The target was the sulfur carrier subunit of molybdopterin synthase from Alphaproteobacteria, a small protein involved in making the molybdenum cofactor.

Target sequence: MKIKLEFFGPVRDRIGDYPATLTLDACPQTLDALVATLAGQLENGGVLLDPHLRIAINDQLVTRQQTLTLGEGAHIAVLSPFSGG

The starting design was a helical minibinder of 93 residues: SNAEAAEVEALLAELEALKQRMEARPSEETFEKYAKALLQAFRIIVKMEEELKAAGGLPGGPAGRQIARLSKRLSKYYTAFFRFDPILARMRQ

Backbone model:
Amino acid sequence: MKIKLEFFGPVRDRIGDYPATLTLDACPQTLDALVATLAGQLENGGVLLDPHLRIAINDQLVTRQQTLTLGEGAHIAVLSPFSGG
Amino acid sequence: SNAEAAEVEALLAELEALKQRMEARPSEETFEKYAKALLQAFRIIVKMEEELKAAGGLPGGPAGRQIARLSKRLSKYYTAFFRFDPILARMRQ
């Protein structure tokens, strides 16, 4: 399954170079499983383990308890908050 | 480009209206519209940055400063996004 990736906020700099399209080897059914899959498949993926990140699939925000329905070409946006000032 | 900047300006106006609606009366419908407009604005900003870089432009030049000003204005709504999210989660309880 191929998905599209976007990163916003501080995580965009921390992730470094990343593929705009990534082939997932699994079909994660939860947000935690998706994050773990992405973290394992991206070079700097450890930055995605921050619990304060929010994730949108096809511009719809997902929650930790929500069952995911990922389709081919799904657009995954990762949003990180700025550090408190 | 001027067209891209105008589109971001329109999205910033939409975000301000949606922010005020969220502050007055939080709702999932309003928040979904807010999140979509926010992501759309960021995509245009990223595209503008990529176009500047491809053209050999400098971040400190006139086009780079325009992008920075739009980005700074957008960051207010990005910060507010993270404040609204937990409010809605509590309302579902």
């Amino acid at each position: 399954m191929k998905i599209k990736l976007e990163f916003f906020g501080p995580v965009r700099d921390r992730i470094g170079d990343y593929p705009a399209t990534l082939t997932l080897d699994a079909c994660p059914q939860t947000l935690d499983a998706l994050v773990a899959t992405l973290a394992g498949q991206l070079e700097n993926g450890g930055v995605l383990l921050d619990p304060h990140l929010r994730i949108a699939i096809n511009d719809q925000l997902v929650t930790r308890q929500q069952t995911l329905t990922l389709g081919e070409g799904a657009h995954i946006a990762v949003l990180s908050p700025f550090s408190g000032g | 480009s001027n067209a891209e900047a105008a589109e971001v300006e329109a999205l910033l106006a939409e975000l301000e209206a949606l922010k005020q609606r969220m502050e007055a009366r939080p709702s999932e419908e309003t928040f979904e519209k807010y999140a979509k407009a926010l992501l759309q604005a960021f995509r245009i900003i990223v595209k503008m940055e990529e176009e500047l870089k491809a053209a050999g432009g400098l971040p400190g030049g006139p086009a780079g400063r325009q992008i920075a000003r739009l980005s700074k204005r957008l960051s207010k709504y990005y910060t507010a996004f993270f404040r609204f999210d937990p409010i809605l989660a509590r309302m579902r309880q």

The site lay across the target's strands and neighboring loops. Target F8, L61, L79, P81 and F82 offered nonpolar surface, while E6, R12, R54 and D59 supplied charges. The binder faced them with helices 2 and 3.

All structures were computed, and every statement about binding rested on a predicted rating of the interface, with nothing measured. Each variant made one replacement in the reference, meaning the best design so far, and was compared with it.

## Variant 1: L39K

Binder L39, on helix 2, lay against target F8, D59 and L79. Its replacement with lysine was predicted to destabilize the complex, and the starting design remained the reference. The model could not place this variant reliably. A likely cause was the cost of burying a charge beside F8 and L79, even with an acidic residue nearby.

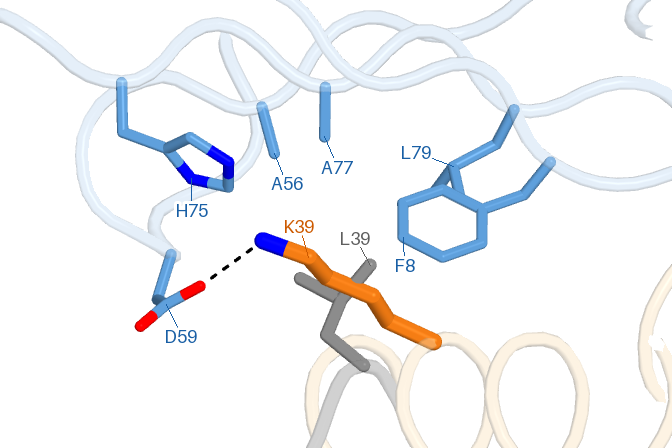
L39K, with the old side chain in gray, the new one in orange, and target residues including F8, D59 and L79 in blue. These views use one predicted model apiece and draw its polar contacts as dashes; a bond that most other predictions lack is treated as absent in the text.

## Variant 2: K47R

Arginine replaced binder K47, a helix 2 residue with no consistent contact with the target. The ranking was essentially unchanged, so lysine stayed. Arginine found no lasting partner either, as might be expected of a swap that kept the charge and lay outside the interface.

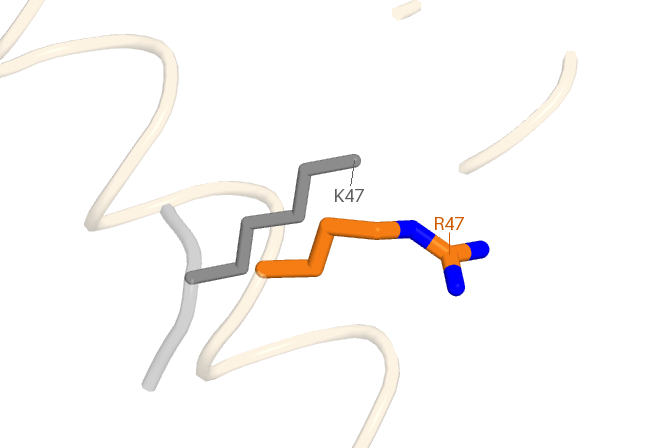
K47R, with no target residue near enough to be drawn.

## Variant 3: F82M

On helix 3, binder F82 rested against target R54, L79, S80 and P81. With methionine in its place, the design was less likely to bind, by the model, and was set aside. No dependable bound arrangement emerged. The broad, rigid ring probably covered this patch in a way that a flexible chain could not.

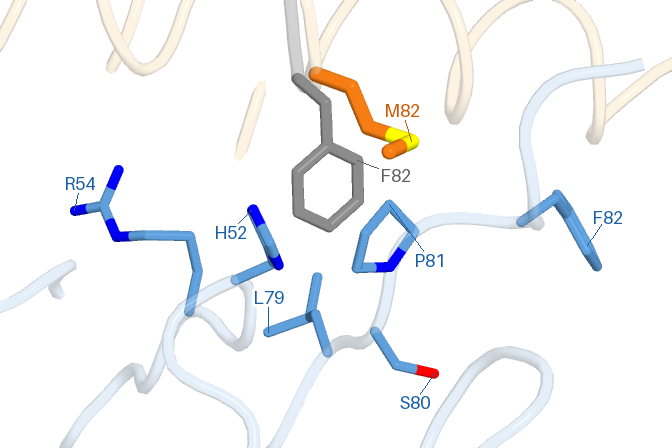
F82M overlaid on the reference pose, near target R54, L79, S80 and P81.

## Variant 4: S75E

Binder S75, on helix 3, only grazed target F82 and was changed to glutamate. The variant ranked higher and became the reference. E75 packed against the target's ring, which suggested that the longer side chain supplied contact surface that serine lacked.

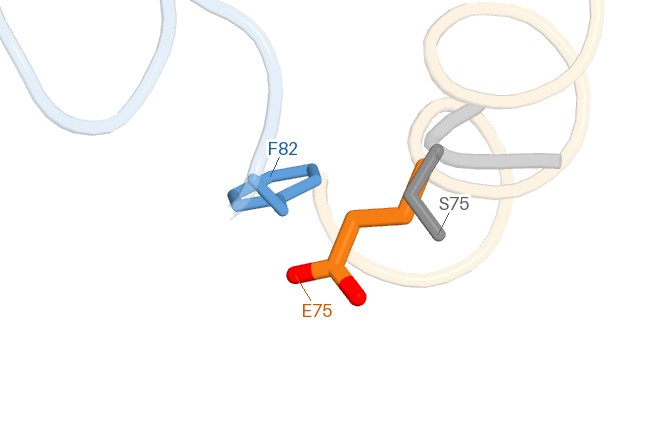
S75E beside target F82.

## Variant 5: E32K

This replacement reversed the charge of binder E32, which made marginal contact with target Q60 from helix 2. It was expected to hurt binding and was not kept. The variant's placement was uncertain, and the faint original contact did not explain the loss. A longer-range electrostatic effect was possible.

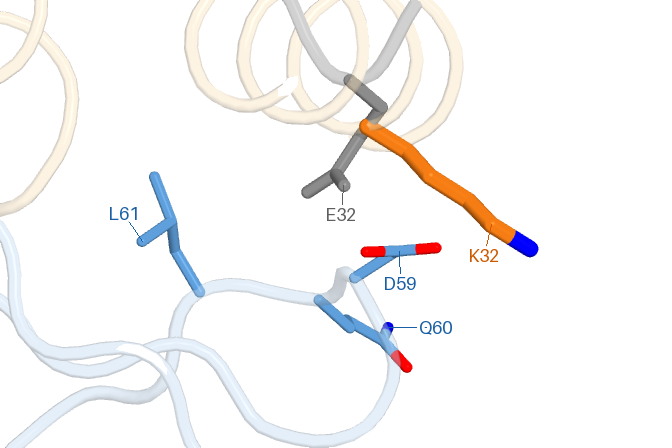
E32K near target D59, Q60 and L61.

## Variant 6: V46D

Aspartate replaced binder V46, a helix 2 residue that just brushed target R12 in the reference. The two designs ranked about level, and valine was retained. D46 formed a salt bridge with R12, but binder E49 lost its own bridge to that arginine. One ion pair had apparently been traded for another.

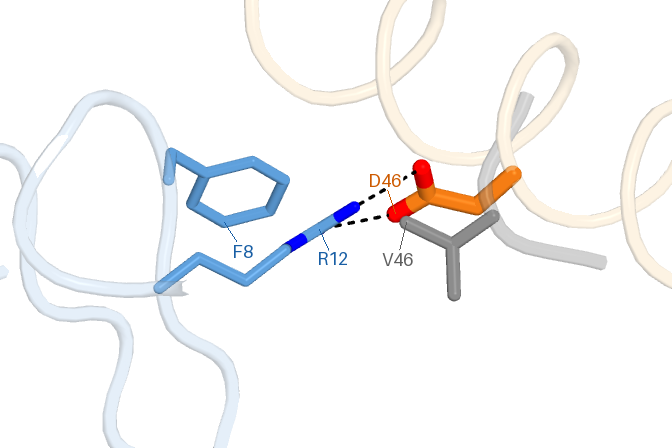
V46D with target F8 and R12.

## Variant 7: A35L

Binder A35, on helix 2, touched target L61 and was enlarged to leucine. The change was predicted to stabilize the complex and joined S75E in the reference. L35 still met L61, although binder L39 lost its contact with target L79. Fuller nonpolar coverage of L61 probably outweighed that loss.

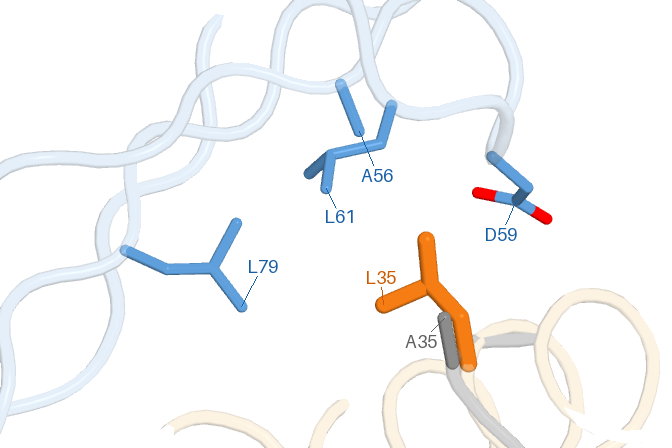
A35L among target A56, D59, L61 and L79.

## Variant 8: E75Q

Binder E75, lying against target F82, was exchanged for its neutral counterpart, glutamine. Predicted binding hardly moved, and the reference kept glutamate. Q75 made the same contact, implying that the earlier gain here did not depend on a negative charge.

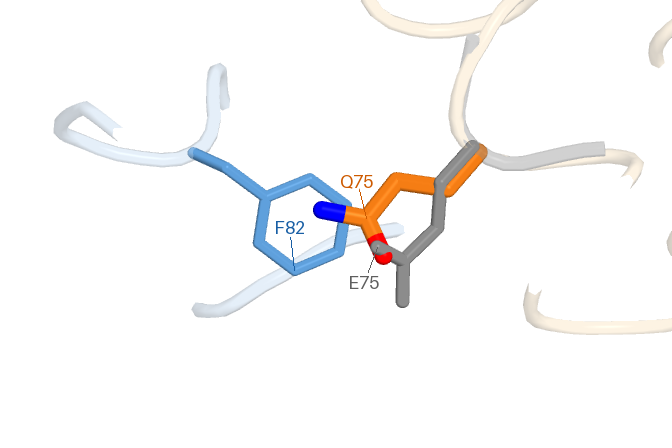
E75Q next to target F82.

## Variant 9: L35N

Asparagine took the place of binder L35, which had packed against target L61. The variant ranked far lower, so leucine stayed. The model gave no trustworthy pose for it. Asparagine is close to leucine in size, but its amide needs hydrogen-bond partners that the L61 side chain cannot offer. Together with the alanine comparison, this pointed to a preference for nonpolar bulk.

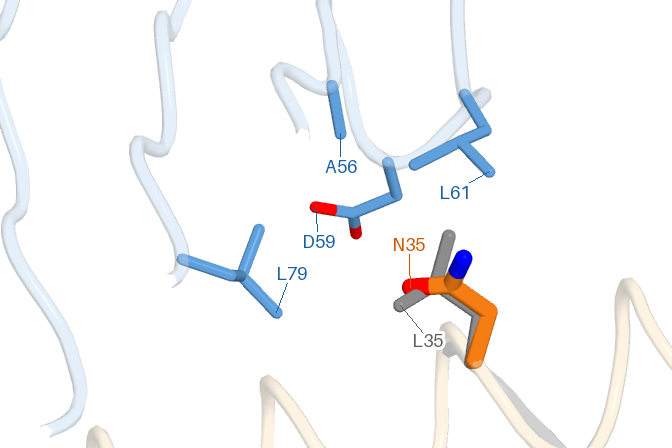
L35N superimposed on the reference pose, with target A56, D59, L61 and L79.

## Variant 10: D85V

Binder D85, on helix 3, formed a salt bridge with target R54 and was replaced by valine. By the model, this design was far more likely to bind, and it became the reference.

V85 packed against both R54 and L61 of the target. Contacts also appeared between binder L35 and target Q60, binder L39 and target L79, and binder L88 and target L61. The salt bridge may have repaid little of the cost of stripping water from aspartate. Valine could instead cover the nonpolar part of the arginine and the nearby leucine, perhaps letting both helices settle closer.

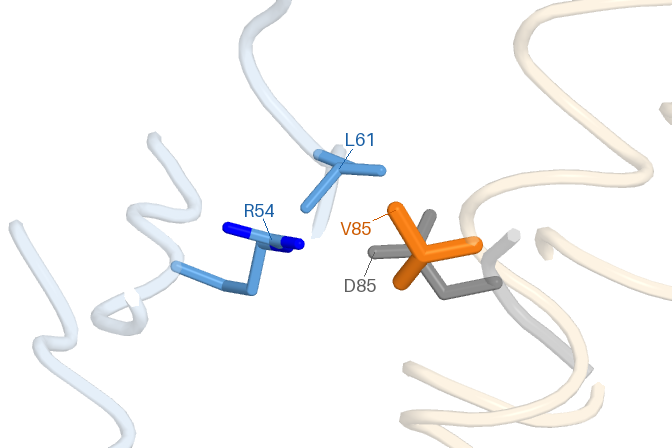
D85V with target R54 and L61.

## Variant 11: L39Y

Binder L39, again in contact with target F8, D59 and L79, was changed to tyrosine. The replacement was predicted to destabilize the complex severely and was dropped.

Y39 kept target F8 but met H75 and A77 in place of D59 and L79. Binder L35 lost target Q60 and L61, and binder R43 no longer packed against target E6. Binder F42 reached target R12, while binder E32 came up against the like charge of target D59. The ring seemed too large for the space, shifting helix 2 out of its fit. With the lysine result, this suggested that position 39 was sensitive to both size and polarity.

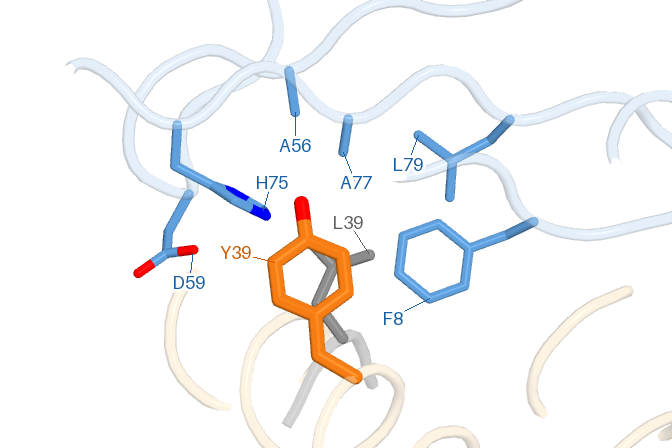
L39Y among target F8, D59, H75, A77 and L79.

## Variant 12: K36Y

Tyrosine replaced binder K36, which leaned on target D59 from helix 2. It was expected neither to help nor to hurt, and the reference stood. Y36 also touched D59, while binder L39 lost contact with target L79. The ring appeared to offer no net advantage over lysine.

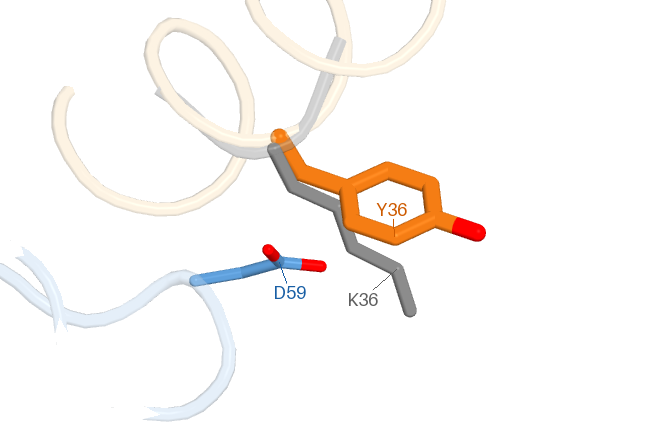
K36Y beside target D59.

## Variant 13: Y78N

Binder Y78, on helix 3, hydrogen-bonded to the backbone of target F8 and S80 and packed against target F8, G9, L79, S80 and F82. It was replaced with asparagine. The variant ranked higher and was carried forward as the reference.

N78 kept only the hydrogen bond to the S80 backbone and the contact with target F82. Binder R43 and V46 gained packing against target F8, and binder L88 lost target L61. The smaller residue may have let helix 2 close in on F8 while preserving a polar anchor, though the contacts explained the gain only in part.

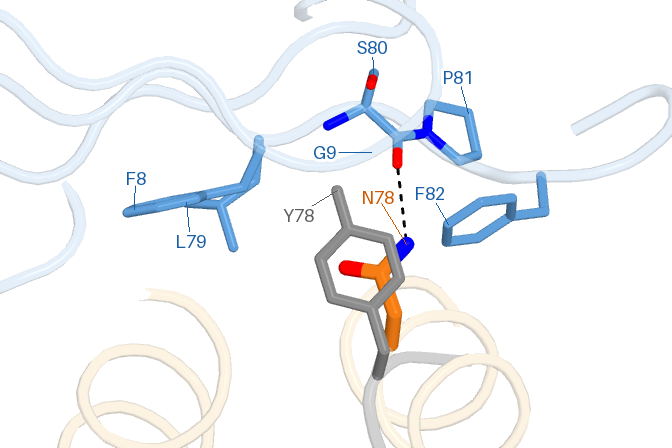
Y78N with target F8, G9, L79, S80 and F82.

## Variant 14: P59G

Binder P59, in a loop with no persistent target contact, was changed to glycine. The model found binding about equally likely, and proline remained. G59 did not engage the target either, so any added loop flexibility seemed to matter little to the interface.

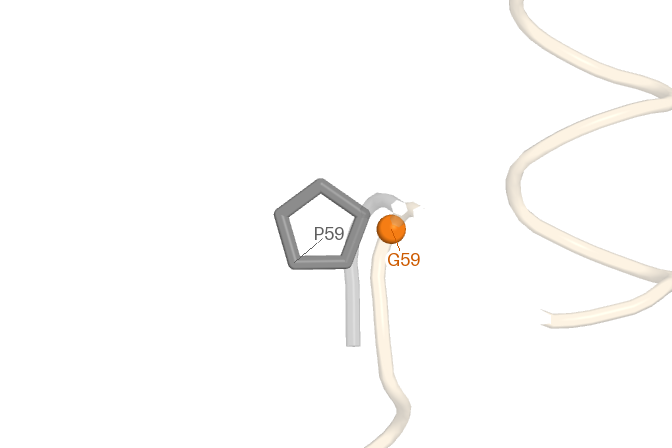
P59G, with no target residue within drawing range.

## Variant 15: E75V

Valine was substituted for binder E75, the helix 3 neighbor of target F82. The predicted stability of the complex was much the same, leaving the reference unchanged. V75 also lay against the ring. Since glutamate, glutamine and valine fared alike, the position probably just needed more packing surface than serine provided.

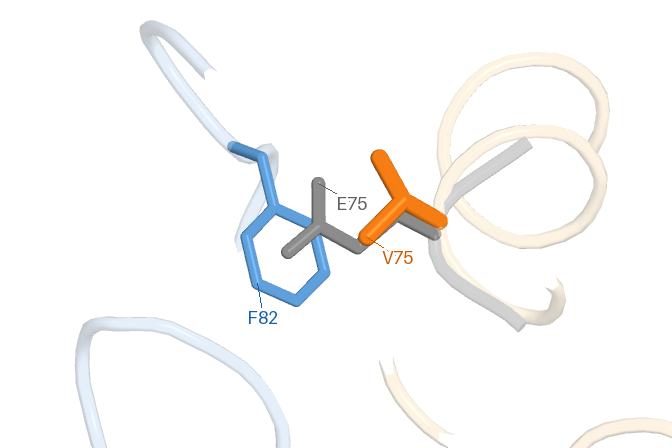
E75V alongside target F82.

## Variant 16: A10E

On helix 1, binder A10 had no regular contact with the target and was replaced with glutamate. The variant ranked alongside the reference and was not adopted. E10 likewise made no steady contact, and its charge was presumably too remote to matter.

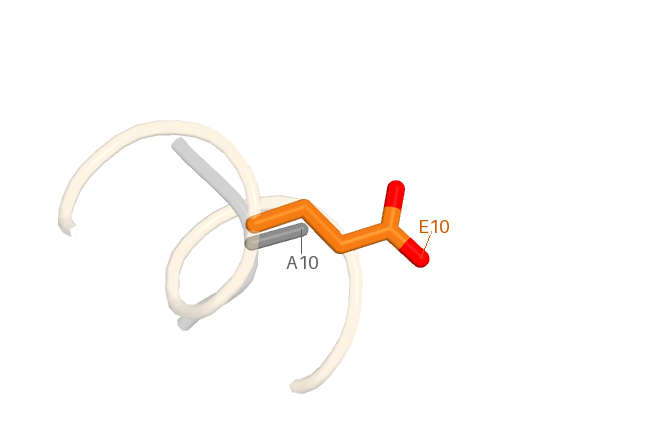
A10E, with no target residue close enough to show.

## The final design

The best design overall carried S75E, A35L, D85V and Y78N. It ranked far higher than the start, and its interface was predicted with confidence.

Final sequence: SNAEAAEVEALLAELEALKQRMEARPSEETFEKYLKALLQAFRIIVKMEEELKAAGGLPGGPAGRQIARLSKRLEKYNTAFFRFVPILARMRQ

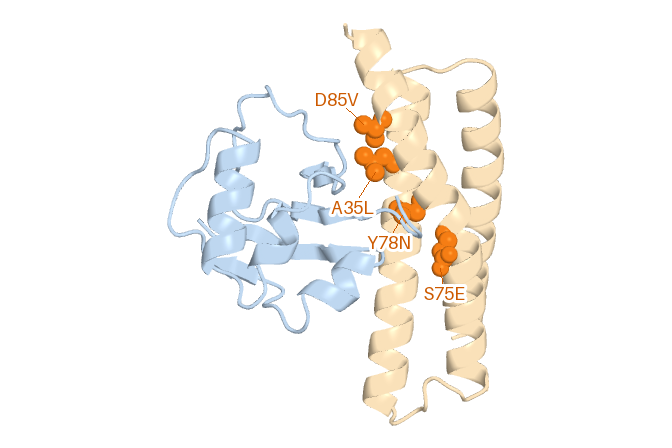
The whole final complex, with the target in pale blue, the binder in pale orange and the side chains that differ from the start as orange spheres.

## What the target wanted from a binder

The predictions favored a well-fitted nonpolar face over target F8, L61 and L79. On binder helix 2, this meant leucine at 35 and 39. Alanine and especially asparagine ranked below leucine at 35, as did lysine and especially tyrosine at 39. Binder F31 and F42 extended that face, and R43 formed salt bridges with target E6 and D59, though these binder residues were never varied.

On helix 3, the model preferred phenylalanine to methionine at 82, next to the untested F81. It strongly preferred valine to a salt-bridging aspartate at 85, facing target R54 and L61. Binder position 78 did better with a compact asparagine that still hydrogen-bonded to the target S80 backbone, and position 75 with a side chain able to pack against target F82, whether charged or not.

The replacements tried at binder positions 10, 36, 46, 47 and 59 made little predicted difference. The main things to avoid, by the model, were polar or oversized side chains in the nonpolar center, loss of the ring at binder 82, and lysine in place of binder E32.